The target is a type II toxin-antitoxin system HipA family toxin from Corynebacterium.

Target sequence: MENEAACYQLLTKNKLRIELSKVEVLHDKHGRSRLLVHRFDRTPKGKIPVEDAGQVLGIWPADKYLVSYEDIAQALTKVCASPILATRNLAFQIAVAWLSGNGDLHAKNISIINKGRGFEISPIYDIPSTAVYGDTTMALEIQGSKKDLSQKKFLKFCTSIGLPEKTAMSVANAALLATENAAETILASGNFDTRMNRDLARVLKHRRSAWGA

Starting nanobody, numbered sequentially along the chain: QVQLQESGGGLVQAGGSLRLSCTVSGRTSSRYSLGWFRQAAGKGREFVAAMTWSSGSSYHTDSVKGRFTISKDSAKNTMYLQMNSLKPEDTAVYYCAHNPIPIASILELLYDNWGQGTQVTVSS

All structures and effects on binding described here come from prediction, not from measurement.

## Step 1: Y59L

Binder Y59, in CDR2, rests against target W60 and hydrogen-bonds to target D63. Changing it to leucine reduces predicted binding, and the variant cannot be placed reliably on the target. Leucine has neither the ring nor the hydroxyl, which probably explains the loss. The starting nanobody remains the working design.

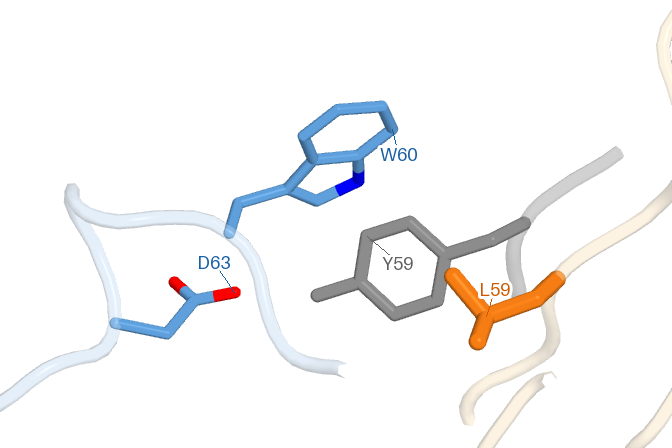
Y59L beside target W60 and D63, with the old side chain in gray, the new one in orange and target residues in blue. Only one of the repeated predictions is pictured each time, with dashes for its possible hydrogen bonds; the text follows the consensus of the predictions, so the two can differ.

## Step 2: D112Y

In CDR3, D112Y replaces an aspartate that only grazes target K78. The change is computed to be unfavorable and is dropped. No dependable binding geometry emerges. Attraction to the lysine may matter, but so faint a contact does not settle the cause.

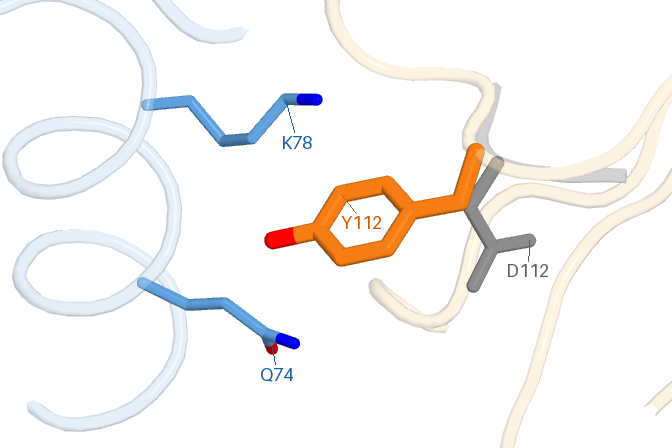
D112Y with target Q74 and K78.

## Step 3: I106R

Binder I106, in CDR3, lies against target G58 and W60 and shares a backbone-to-backbone hydrogen bond with G58. Arginine here is predicted to strengthen binding greatly.

R106 keeps those contacts and adds hydrogen bonds to the target backbone at G58 and I59. Its long hydrocarbon stem apparently stands in for isoleucine, while its guanidinium group offers donors suited to backbone carbonyls. I106R enters the working design.

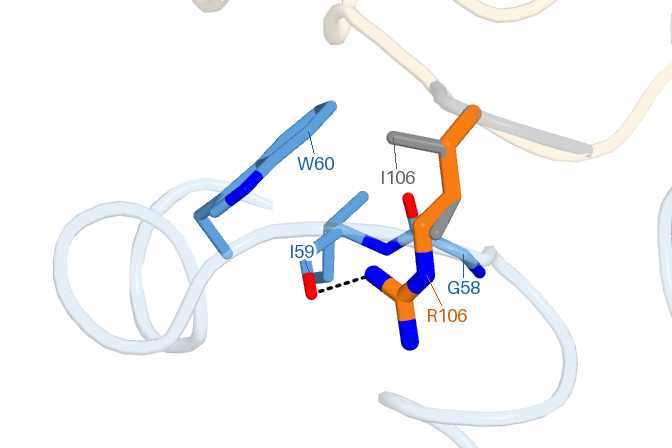
I106R with target G58, I59 and W60.

## Step 4: P100G and I101V

Two CDR3 residues become smaller: P100, which brushes target Q74, and I101, which sits against target L57, D71, Q74 and A75. Predicted binding is sharply reduced, and the complex is no longer well defined. Glycine may loosen the loop and valine may cover less of this helical surface, but their effects cannot be separated. Neither is kept.

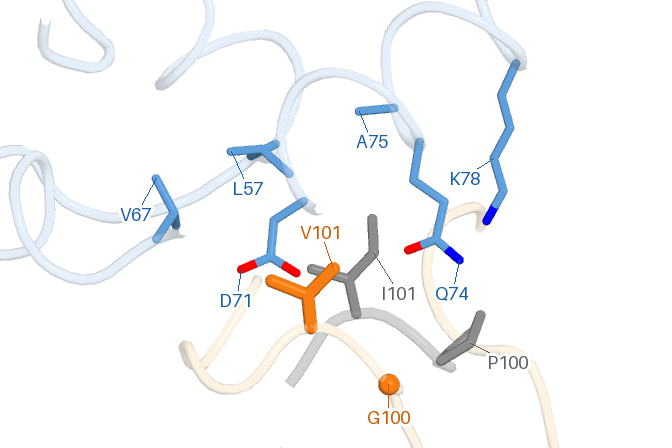
P100G and I101V with target L57, V67, D71, Q74, A75 and K78.

## Step 5: L109E

Binder L109 makes a hydrophobic contact from CDR3 to target V79. A change to glutamate is computed to be strongly unfavorable, so leucine stays. E109 loses V79 and only skims target K78, suggesting that nonpolar packing is surrendered without a salt bridge in return.

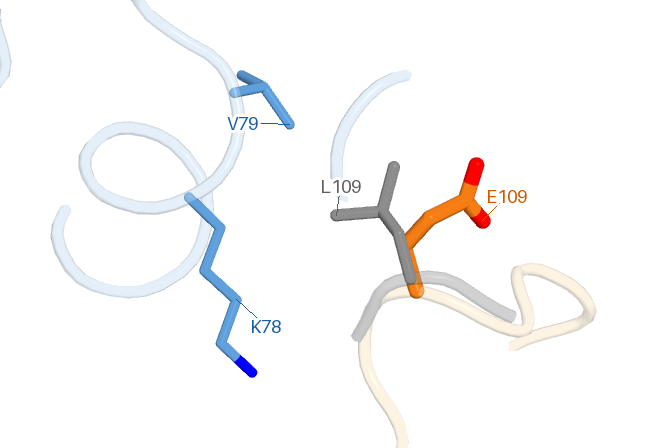
L109E with target K78 and V79.

## Step 6: Y59V

In the working design, Y59 lies against target W60 and D63 and hydrogen-bonds to the latter. Substituting valine is predicted to weaken binding greatly, and tyrosine is retained. The variant's placement is uncertain, but a short, branched side chain is unlikely to reach both partners and cannot supply the hydrogen bond.

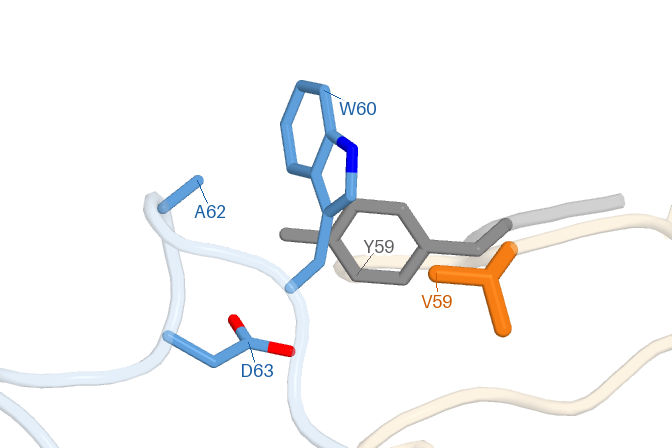
Y59V with target W60, A62 and D63.

## Step 7: S105T

Binder S105, in CDR3, hydrogen-bonds to the backbone of target L57. With threonine, which adds a methyl group, predicted binding is reduced.

T105 bonds to the backbone of both L57 and G58, but binder R106 loses its bond to target I59. The extra bulk may disturb the neighboring residue, so a hydrogen bond gained locally need not help overall. Serine stays.

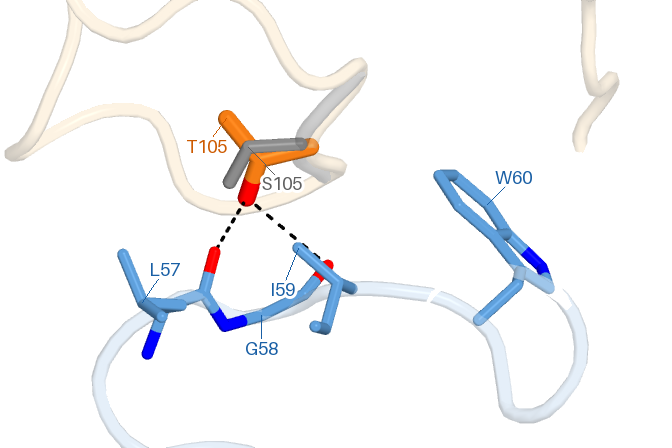
S105T with target L57, G58, I59 and W60.

## Step 8: S105G

S105G removes the side chain of the same serine, the partner of target L57. Predicted binding falls steeply, no reliable arrangement is found, and the change is discarded. Taken with threonine, this suggests that the position needs a hydroxyl with little bulk, although glycine's flexibility may also contribute.

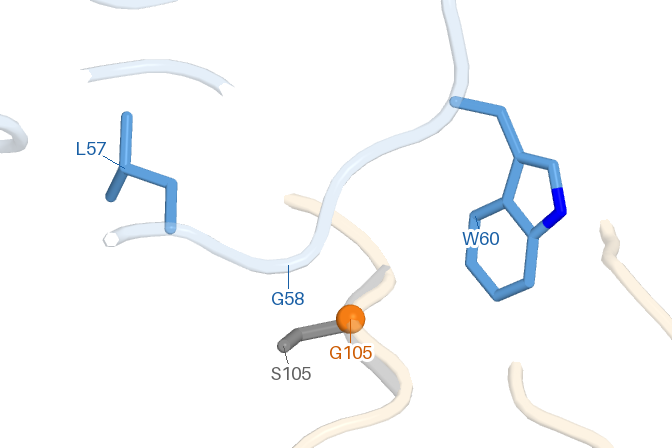
S105G, laid onto the earlier design's pose, with target L57, G58 and W60.

## Step 9: Y59K

Y59K puts a positive charge where tyrosine contacts target W60 and the acidic D63. It is computed to be highly unfavorable and is not kept.

K59 still touches W60 but forms no salt bridge with D63, and binder I103 also loses contact with that aspartate. A new salt bridge from binder R31 to target D71 does not compensate. All three replacements point to a need for tyrosine's combination of ring and hydroxyl.

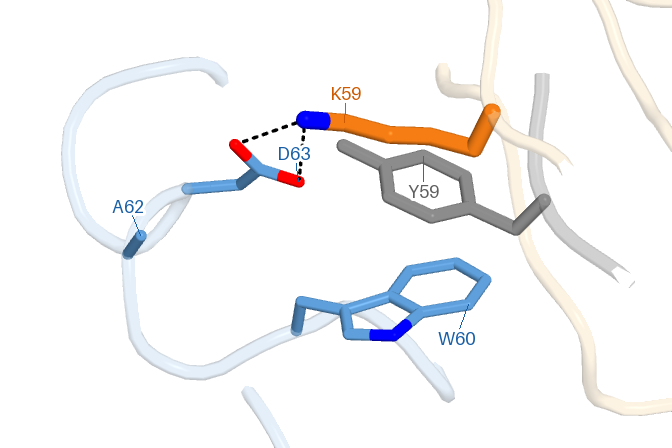
Y59K with target W60, A62 and D63.

## Step 10: L109P

Proline replaces the binder leucine that meets target V79. This greatly reduces predicted binding, leaving the working design as it was. Like glutamate, P109 loses V79 and makes only glancing contact with target K78. That shared loss is a plausible cause, and proline may also constrain the loop.

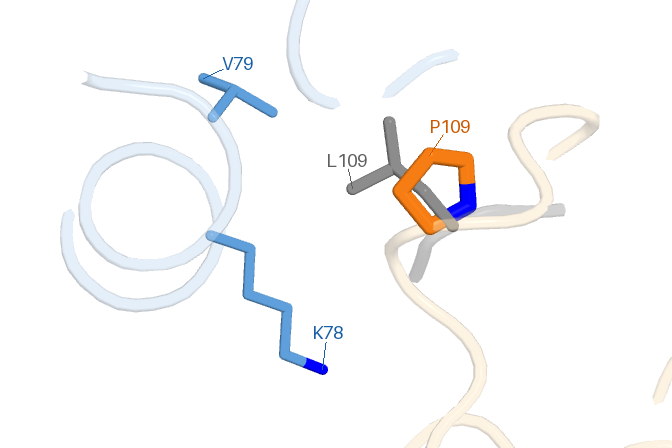
L109P with target K78 and V79.

## Step 11: P100G and R106G

Glycine replaces both P100, lightly touching target Q74, and R106, which engages target G58, I59 and W60. The pair is predicted to weaken binding severely and is rejected.

Neither glycine holds a lasting contact, and the nanobody shifts. Binder F47 loses target W60, and binder Y59 loses target D63, while binder R31, S58 and I103 gain contacts with target D71, W60 and L57, respectively. Losing the arginine anchor probably contributes, although P100G may share the responsibility.

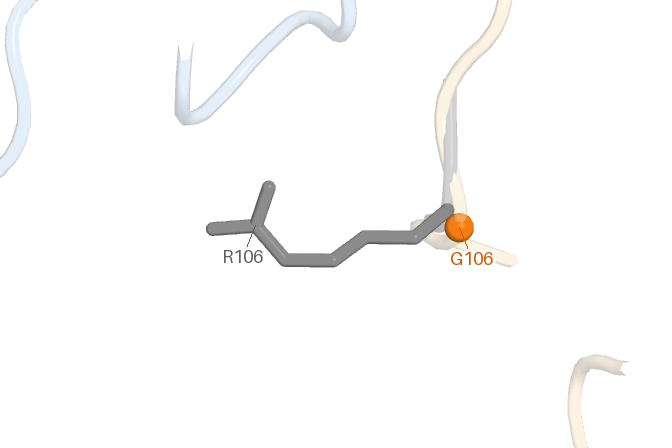
R106G, with the old binder laid onto the new pose and no target residue close enough to draw.

## Step 12: I101Y

I101Y introduces an aromatic ring where isoleucine fits against target L57, D71, Q74 and A75. The computed effect is strongly unfavorable, with no trustworthy model of the complex. Tyrosine may be too large for this spot, and isoleucine remains.

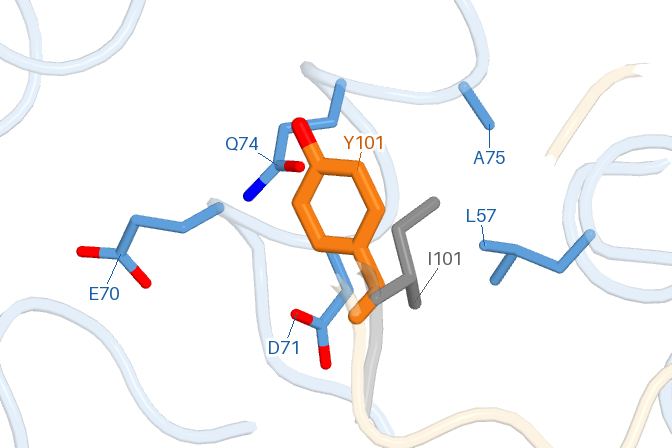
I101Y, laid onto the earlier design's pose, with target L57, E70, D71, Q74 and A75.

## Step 13: I103D and L110E

Two CDR3 residues become acidic. I103 contacts target I59, D63 and L66, while L110 rests on target L57 and A75 and hydrogen-bonds through its backbone to K78. Predicted binding is greatly reduced, and the binder's position becomes uncertain. Burying carboxylates against largely nonpolar surfaces is probably costly, though either change could dominate. Both are dropped.

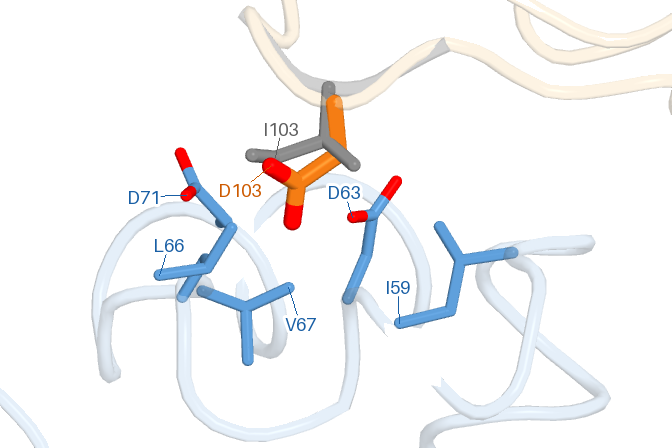
I103D, laid onto the earlier design's pose, with target I59, D63, L66, V67 and D71.

## Step 14: L107N

Binder L107, in CDR3, leans on target G58. With asparagine in its place, predicted binding is improved. N107 trades that contact for a hydrogen bond to the backbone of target V56, suggesting that a small amide suits this accessible backbone better than a hydrocarbon does. L107N joins I106R in the working design.

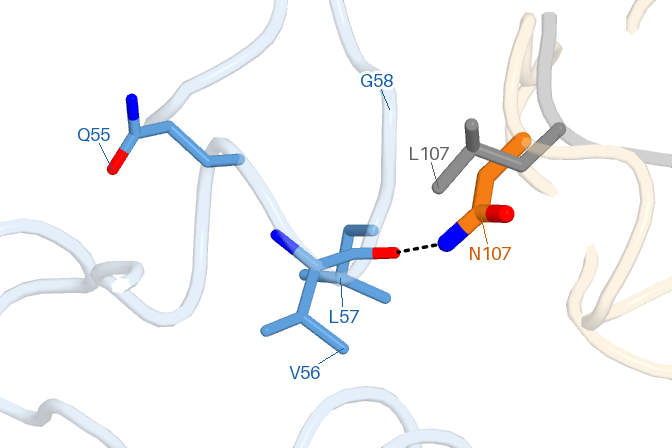
L107N with target Q55, V56, L57 and G58.

## Step 15: S57R and L109R

Arginine replaces binder S57, a CDR2 residue with no persistent target contact, and L109, which now only brushes target K78 and V79. Together the changes are computed to be favorable, and both are kept.

R57 forms a salt bridge with target D63 and lies against L66. R109 forms one with target E51 and packs against V79, as glutamate and proline did not. Each arginine seems to combine charge pairing with nonpolar contact, but their separate contributions are unknown.

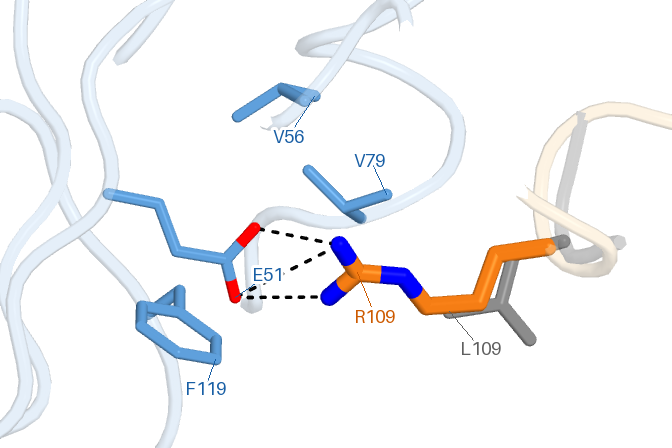
L109R with target E51, V56, V79 and F119.

## What the target wants from a binder

The best design carries S57R, I106R, L107N and L109R. Its interface is modelled with confidence, and its predicted binding is much improved over the start.

Final sequence: QVQLQESGGGLVQAGGSLRLSCTVSGRTSSRYSLGWFRQAAGKGREFVAAMTWSSGRSYHTDSVKGRFTISKDSAKNTMYLQMNSLKPEDTAVYYCAHNPIPIASRNERLYDNWGQGTQVTVSS

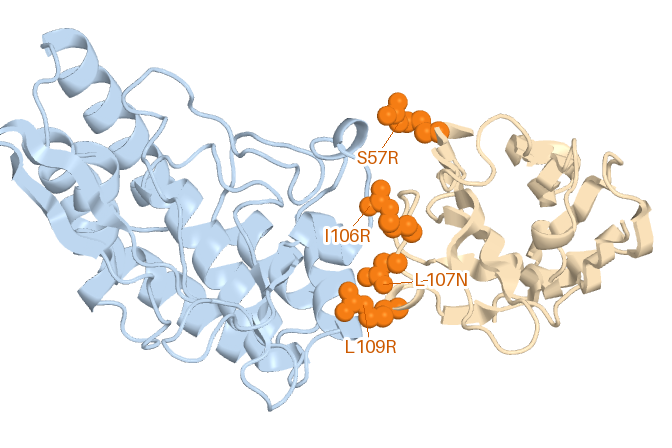
The final complex, with the target in pale blue, the binder in pale orange and side chains that differ from the start as orange spheres.

The predictions favor a CDR3 that hydrogen-bonds to the target backbone from V56 to I59, using a small serine at 105, arginine at 106 and asparagine at 107. Around these, they favor aliphatic side chains: binder I101 and L110 against target L57 and A75, and binder I103 against target I59, L66 and V67. Binder Y59 and framework F47 provide aromatic contacts with target W60, and the tyrosine also bonds to D63. Arginines at binder 57 and 109, favored as a pair, reach target D63 and E51.

The predictions disfavor aliphatic residues or lysine at binder 59, tyrosine at 101 or 112, glycine or threonine at 105, and glutamate or proline at 109. On the evidence of paired changes only, they also argue against trimming CDR3 side chains at 100, 101 and 106, and against acids at the hydrophobic positions 103 and 110.